A binder for this site has to satisfy two kinds of chemistry at once. The target, a transposase zinc-binding domain-containing protein from bacteria, presents a greasy patch built from Phe16, Met66, Phe69, Phe76 and Phe79. Close by is an acidic stretch that includes Glu24, Glu36, Asp38 and Glu39. One surface rewards oily side chains, the other positive charge and hydrogen bonds.

The binder is a nanobody, a single antibody domain that grips mainly through three loops: CDR1, CDR2 and CDR3. Structures and binding effects here are all computed, not measured, and may be mistaken. Each step tries one or more mutations on the working design, the best one so far. Numbering runs sequentially along each chain.

Target sequence: MATTLEALKAARTDYFRAHWENEELIMEPHCACGEELDEDYYCGSCRRTCNCRFVLCEDARSLEVMQKFIHGNPDFRDFRADVLAGGVED

Starting nanobody: QVQLQESGGGLVEAGGSLRLSCLGSGLILSLKTVGWFRQAPGKEREFVASIGIFTDSTNYADSVKGRFTISRDNAKNTVYLQMSSLKPEDTAVYYCAGSTYRERPVWGQGTQVTVSS

Predicted starting complex, target first:
């Protein structure tokens, strides 16, 4: 399981970056290359439509919430969540 | 890639109850909130209630507080609006709406609720 941005890039793992904003958890899709995606999930740099099934959580609180959500719904069995190494926002 | 579909609308007498359902499909975890809006003939669409997708944080319009309850069932990808003590002024088309991380709305097609006196 990759926990660093470099590991995700090396594995070509597209991801959601999960963080808190105004007491709501926000899921922002990213290409493995690091580029933030719009709602079409298209990455211009990689020229492909990304498949975000990994949730990179910026803190332990968001990981706990995402694990509960993912495990509570069988439609998301292929999703995985982990905390960003170091817990640093960028 | 998120679709929302409402159901449960109909005709009900004043003082009655009705439960609306909003079924989500696709990447619903990309939404931060889901809620209900309504639009009566000749009026603008107005907010009714909302709930956080990952939290139980709820908000209600003043006109429905104490009468309507929003809830969600994560396992069924469904958000419910339980309406009680219905009044003729609650008559409207009710729309399920989701909000993305960029504050862009996703709308359902609407379901008619008619409250007779």

In the starting model, CDR1 and CDR2 cover the greasy patch, with Leu29 and Phe54 at its center, while CDR3 faces the acidic stretch.

Problem: Arg104, in CDR3, forms salt bridges with the target's Asp38 and Glu39. Does it need its charge? The mutation is arginine 104 to asparagine.

Solution: Computed binding stays about level, so the working design keeps arginine. Asn104 makes a hydrogen bond to Glu39 in place of the salt bridges. A polar side chain can probably cover much of the charged one's role here.

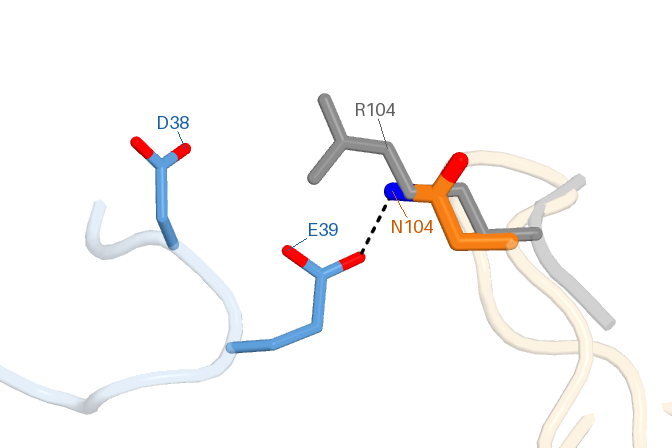
Close-up of arginine 104 to asparagine, with the old side chain in gray, the new one in orange and the target's Asp38 and Glu39 in blue. Dashes in these pictures mark polar contacts in a single prediction; the discussion ignores those that don't recur across predictions.

Problem: Lys32, in CDR1, lies against the target's Ile26. Would an oily side chain suit that neighbor better? The mutation is lysine 32 to isoleucine.

Solution: The calculation strongly disfavors it, and lysine stays. The model no longer settles on a trustworthy placement, so there are no new contacts to read. One likely factor is the loss of a positive charge near an acidic surface.

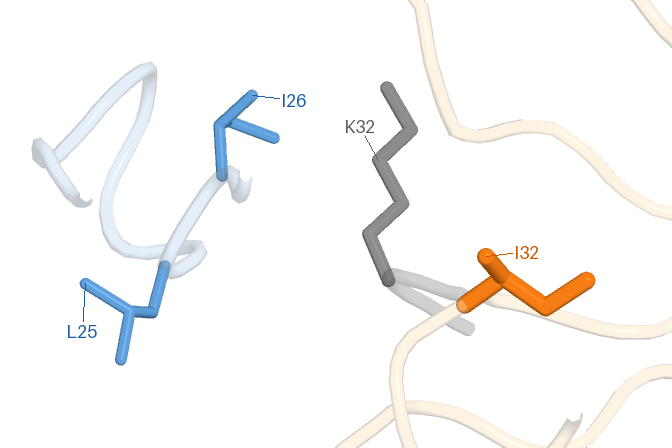
Close-up of lysine 32 to isoleucine, with the target's Leu25 and Ile26.

Problem: What if three positions change together? Lysine 32 goes to threonine, phenylalanine 54 to isoleucine and arginine 104 to leucine. Lys32 touches Ile26, Phe54 in CDR2 covers Leu25, Met27, Met66 and Phe69, and Arg104 pairs with Asp38 and Glu39.

Solution: Predicted affinity falls steeply, and none of the three is kept. Again the complex has no dependable modelled arrangement. The set removes two positive charges and an aromatic ring, which may all matter, but the step cannot divide the blame.

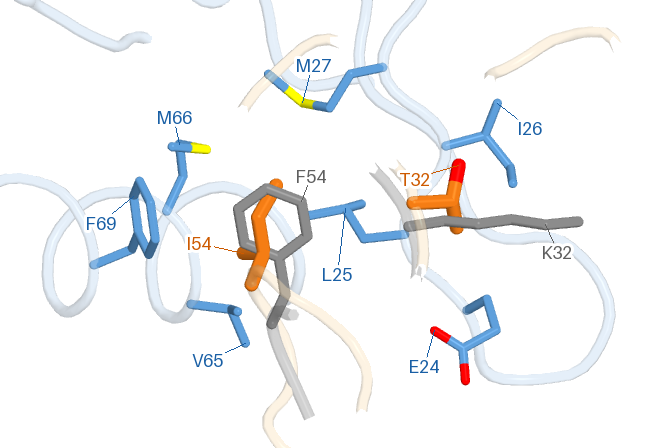
Close-up of phenylalanine 54 to isoleucine and lysine 32 to threonine, with the target's Glu24, Leu25, Ile26, Met27, Val65, Met66 and Phe69.

Problem: How much rests on the side chain of Phe54 alone? The mutation is phenylalanine 54 to glycine, which strips away everything touching Leu25, Met27, Met66 and Phe69.

Solution: A large predicted loss follows, so phenylalanine remains. The model cannot place this variant reliably either. Glycine has no side chain to fill the greasy patch, which probably explains the drop.

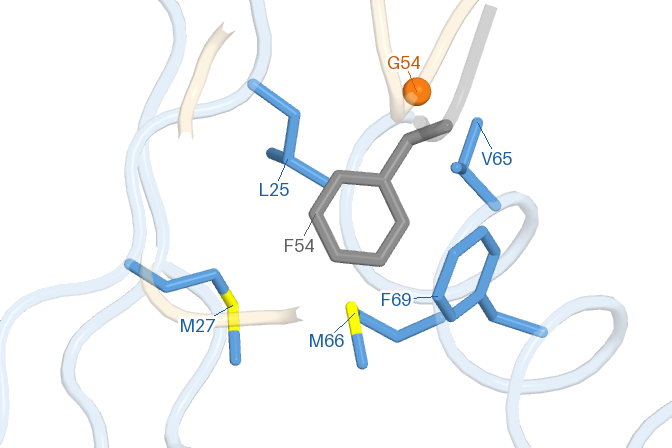
Close-up of phenylalanine 54 to glycine, with the target's Leu25, Met27, Val65, Met66 and Phe69.

Problem: Gly52, in CDR2, only grazes the target's Glu24. Can a polar side chain make more of that spot? The mutation is glycine 52 to asparagine.

Solution: Computed binding goes down, and glycine is retained. Asn52 still does no more than graze Glu24. Elsewhere, Arg102 gains a salt bridge with Glu36 while Lys32 loses its contact with Ile26. This mixed picture does not clearly explain the loss.

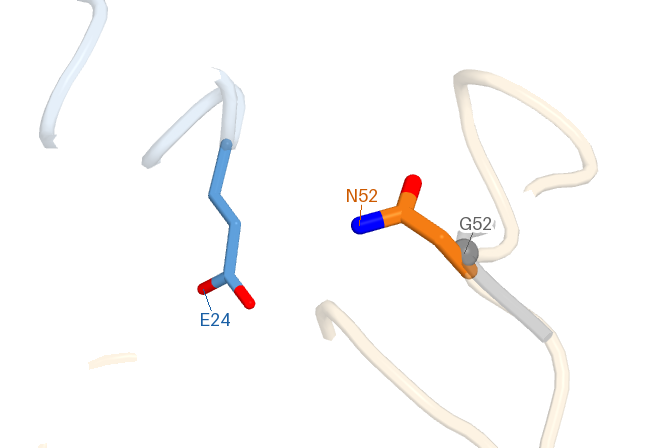
Close-up of glycine 52 to asparagine, with the target's Glu24.

Problem: Position 54 sits over Leu25, Met27, Met66 and Phe69. What happens if its ring gains a hydroxyl group? The mutation is phenylalanine 54 to tyrosine.

Solution: This one is favored by the calculation, and Tyr54 joins the working design. It touches the same four target residues as before, while neighboring Ile53 gives up its contact with Phe69. The aromatic ring is preserved, but the contacts do not show where the gain comes from.

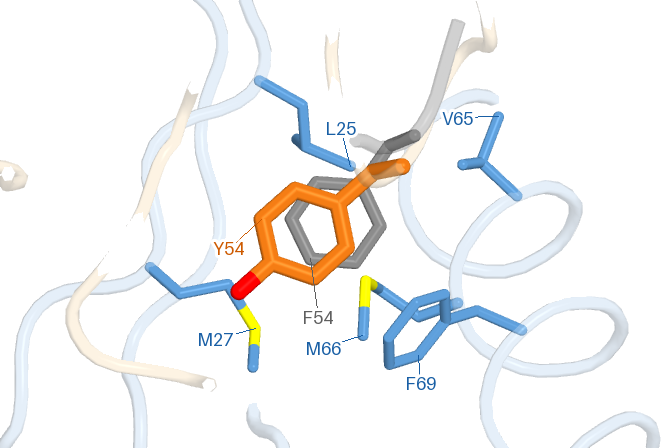
Close-up of phenylalanine 54 to tyrosine, with the target's Leu25, Met27, Val65, Met66 and Phe69.

Problem: Tyr101, in CDR3, lies against Glu28, Pro29 and Glu39, and its side chain hydrogen-bonds to the backbone of Leu37, Asp38 and Glu39. Is all that bulk useful? The mutation is tyrosine 101 to serine.

Solution: Predicted affinity drops, and tyrosine stays. Ser101 touches only Ile26. Thr100 also loses its hydrogen bond to Glu39, although Ser30, Ile53 and Tyr54 pick up contacts on the greasy side. A small side chain probably cannot replace what the tyrosine was reaching.

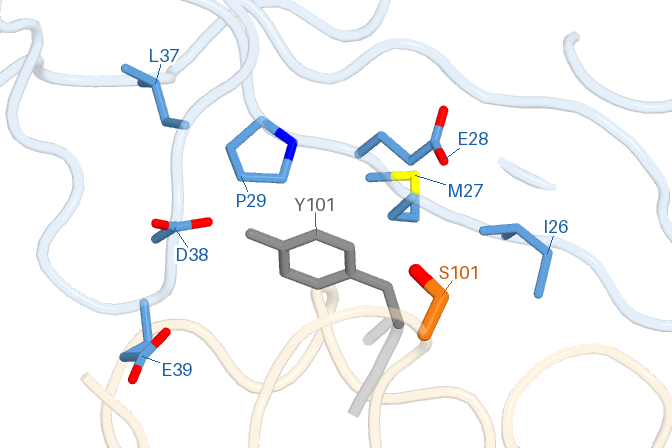
Close-up of tyrosine 101 to serine, with the target's Ile26, Met27, Glu28, Pro29, Leu37, Asp38 and Glu39.

Problem: Thr33, in CDR1, makes only slight contact with Glu24. Could a larger, ring-bearing polar residue engage that acid? The mutation is threonine 33 to histidine.

Solution: His33 does form a hydrogen bond to Glu24, yet the calculation disfavors the change and threonine is kept. Ser30 loses its hydrogen bond to Tyr41, and Tyr101 loses those to the backbone of Asp38 and Glu39. The new bond may simply cost more than it brings.

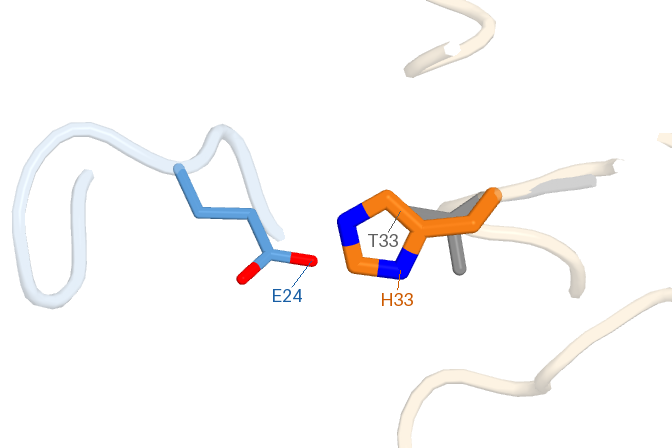
Close-up of threonine 33 to histidine, with the target's Glu24.

Problem: Can the greasy side be refitted while CDR3 is trimmed? Leucine 29 goes to isoleucine, isoleucine 53 to tryptophan and tyrosine 101 to serine. Leu29 touches Phe16, Met27, Phe69, Phe76 and Phe79; Ile53 just brushes Phe69; Tyr101 holds its CDR3 contacts as before.

Solution: Computed binding goes up, and all three mutations enter the working design. Ile29 keeps its old contacts and adds Met66 and Ile70, Trp53 now rests firmly on Phe69, and Ser101 touches Glu28 and hydrogen-bonds to the backbone of Met27. Broader oily contact is a plausible reason, but the three arrive together, and serine 101 alone was a predicted loss.

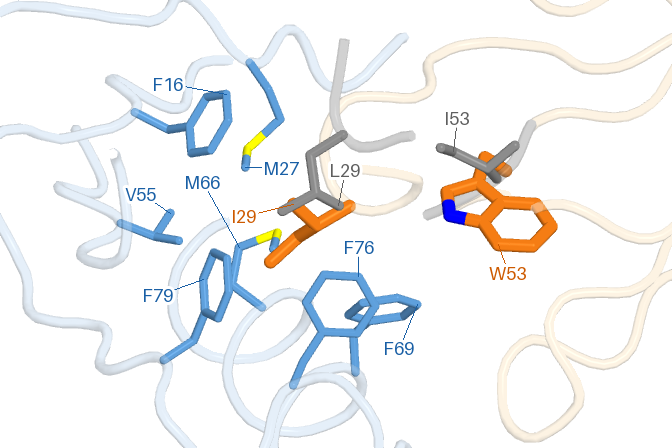
Close-up of leucine 29 to isoleucine and isoleucine 53 to tryptophan, with the target's Phe16, Met27, Val55, Met66, Phe69, Phe76 and Phe79.

Problem: Does Ser101, touching Glu28 and bonded to the backbone of Met27, leave room for something larger? The mutation is serine 101 to histidine.

Solution: Predicted affinity hardly moves, so serine remains. His101 touches Glu28 and Pro29 and hydrogen-bonds to the backbone of Leu37. Meanwhile Arg102 loses its salt bridge with Glu36 and its own bond to that same backbone. The exchange looks roughly even.

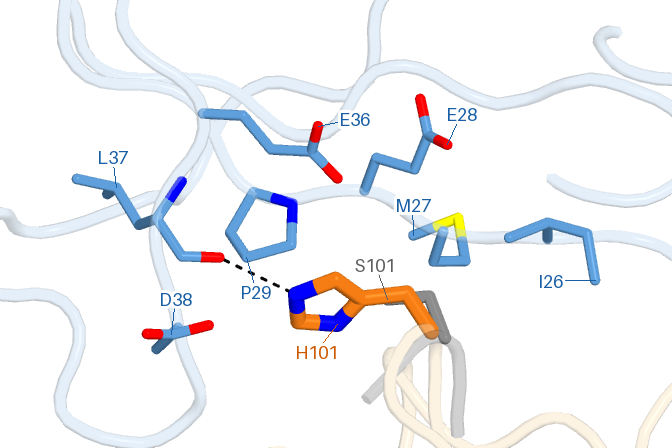
Close-up of serine 101 to histidine, with the target's Ile26, Met27, Glu28, Pro29, Glu36, Leu37 and Asp38.

Problem: Ile29 now reaches Phe16, Met27, Met66, Phe69, Ile70, Phe76 and Phe79. Would a slightly smaller oily residue do? The mutation is isoleucine 29 to valine.

Solution: It brings a large predicted loss, and isoleucine stays. Val29 holds on to only Phe16, Phe76 and Phe79. Valine is one carbon shorter, which likely leaves part of the patch unfilled.

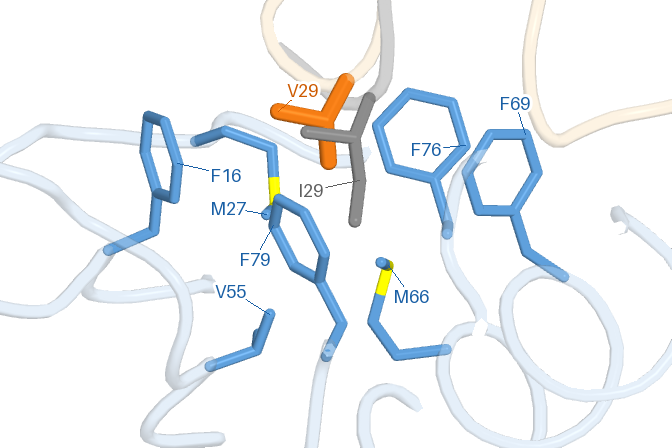
Close-up of isoleucine 29 to valine, with the target's Phe16, Met27, Val55, Met66, Phe69, Phe76 and Phe79.

Problem: What if all three loops change at once? Threonine 33 goes to isoleucine, tyrosine 54 to valine and arginine 102 to serine. Thr33 grazes Glu24, and Tyr54 covers Leu25, Val65, Met66 and Phe69. Arg102, in CDR3, has salt bridges with Glu36 and Asp38, contacts with Asp38 and Glu39, and a hydrogen bond to the backbone of Leu37.

Solution: Computed binding goes down sharply, and nothing is carried forward. Val54 touches the same four residues, Ile33 still grazes Glu24, and Ser102 keeps just a hydrogen bond to Glu39. The missing charge at 102 is a reasonable suspect, though the step does not isolate it.

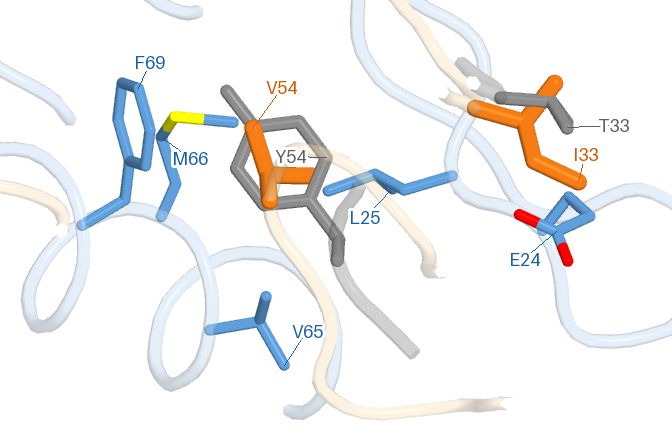
Close-up of tyrosine 54 to valine and threonine 33 to isoleucine, with the target's Glu24, Leu25, Val65, Met66 and Phe69.

Problem: How does the site respond when polarity is swapped in both regions? Isoleucine 29 goes to glutamate, tyrosine 54 to asparagine and arginine 102 to leucine. The first two cover the greasy patch, and Arg102 pairs with Glu36 and Asp38.

Solution: The calculation comes out heavily against the set, and the working design is unchanged. No believable placement emerges. Putting a negative charge on an oily patch is probably costly, but the three effects cannot be separated.

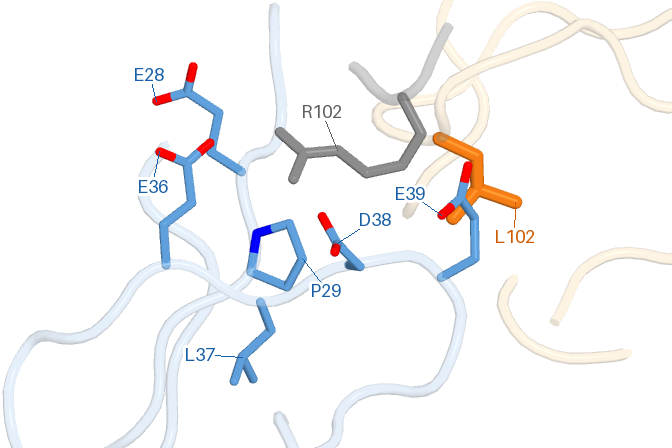
Close-up of arginine 102 to leucine, the variant laid onto the earlier design's pose, with the target's Glu28, Pro29, Glu36, Leu37, Asp38 and Glu39.

Problem: Can charge be moved along CDR3 while CDR1 gains an oily side chain? Serine 30 goes to methionine, arginine 102 to asparagine and glutamate 103 to lysine. Ser30 touches Phe16, Arg102 grips the acidic stretch, and Glu103 merely skims Glu39.

Solution: A predicted loss results, and all three are dropped. Met30 touches Phe16 and Met27, Asn102 only skims Glu39, and Lys103 has no lasting contact with the target. Arg104 gains a salt bridge with Glu39, which apparently does not make up for the changes as a group.

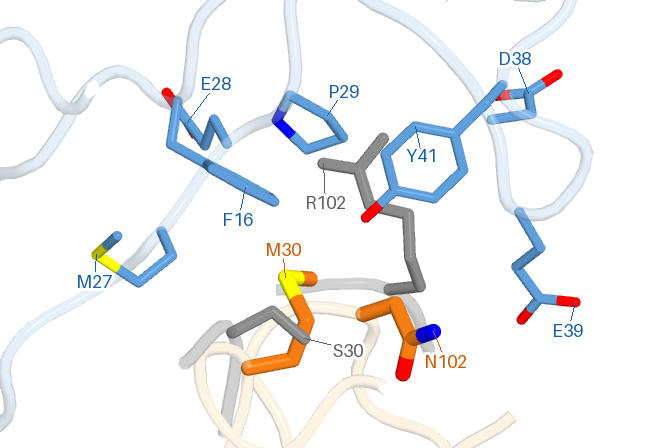
Close-up of arginine 102 to asparagine and serine 30 to methionine, with the target's Phe16, Met27, Glu28, Pro29, Asp38, Glu39 and Tyr41.

Problem: Leu27, in CDR1, rests on the target's Tyr41. Would an aromatic residue do more there? Leucine 27 goes to tyrosine, together with tyrosine 54 to methionine and arginine 102 to histidine.

Solution: Predicted affinity falls by a wide margin, and none is adopted. Tyr27 gains contacts with Phe16 and Cys52 and hydrogen bonds to Asn51 and the backbone of Cys52. Met54 loses Val65, and His102 is left with faint touches on Pro29, Leu37 and Asp38. The weakened grip at 102 may outweigh the gains at 27, but the mutations came together.

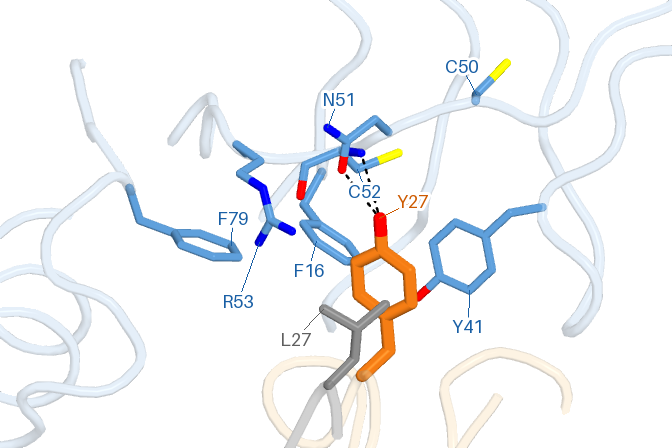
Close-up of leucine 27 to tyrosine, with the target's Phe16, Tyr41, Cys50, Asn51, Cys52, Arg53 and Phe79.

Problem: What does position 27 tolerate on its own, with Leu27 resting on Tyr41? The mutation is leucine 27 to isoleucine, the same size but branched differently.

Solution: The result is another large predicted loss, and leucine stays. Ile27 keeps Tyr41 and adds Phe16, but Ile29 loses Ile70, Ser30 loses Phe16 and Arg102 loses its packing against Asp38. Shape may matter here, though the contacts only partly account for so big a drop.

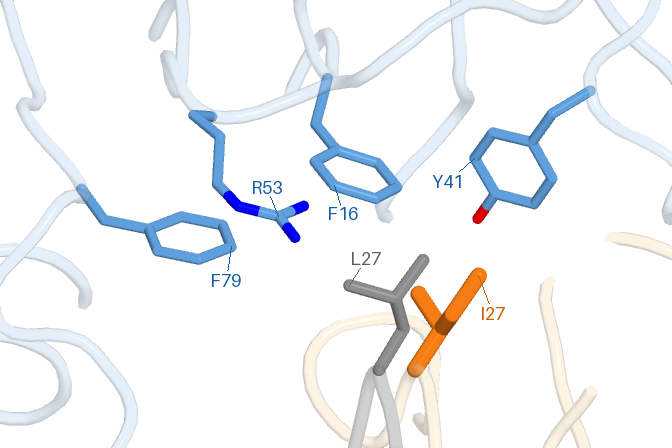
Close-up of leucine 27 to isoleucine, with the target's Phe16, Tyr41, Arg53 and Phe79.

The best design overall is therefore the one carrying tyrosine 54, isoleucine 29, tryptophan 53 and serine 101. Its predicted affinity is far above that of the starting nanobody.

Final nanobody: QVQLQESGGGLVEAGGSLRLSCLGSGLIISLKTVGWFRQAPGKEREFVASIGWYTDSTNYADSVKGRFTISRDNAKNTVYLQMSSLKPEDTAVYYCAGSTSRERPVWGQGTQVTVSS

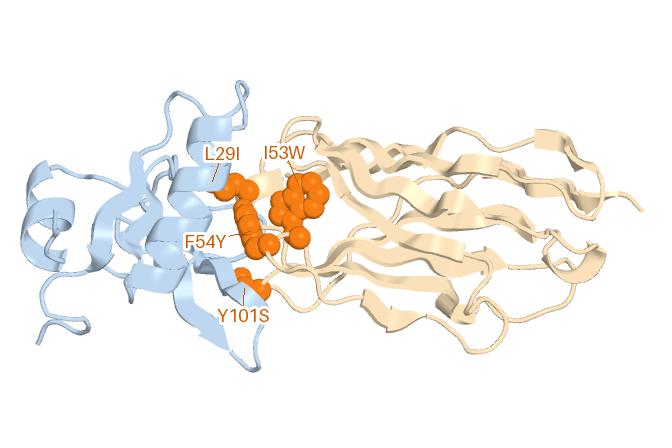
The whole final complex, with the target in pale blue, the binder in pale orange and the side chains that differ from the start as orange spheres.

What does this target want from a binder? On the greasy patch, the predictions favor a close oily fit. At 29 that means isoleucine, since valine alone costs a lot. At 54 they favor an aromatic ring, with tyrosine ahead of phenylalanine and glycine very poor; isoleucine, valine, asparagine and methionine appear there only in losing combinations. Leucine suits 27, where even isoleucine is a large predicted loss. Tryptophan at 53 looks promising, but it was only tested alongside other changes.

Facing the acids, the predictions favor keeping Lys32, which in the final model forms a salt bridge with Glu24, and Arg102, which pairs with Glu36 and Asp38. The case for lysine is firmer, because isoleucine there fails alone. Every replacement of Arg102 came with other mutations. Arg104 seems less critical, as asparagine does about as well.

Position 101 depends on its surroundings: serine loses to tyrosine in one background, belongs to a winning set in another, and there matches histidine. Small residues are favored at 52 and 33, where asparagine and histidine are each predicted to hurt. Above all, avoid shrinking the side chains that fill the patch, and be wary of trading away the positive charges at 32 and 102. A new hydrogen bond is no guarantee of a better predicted binder.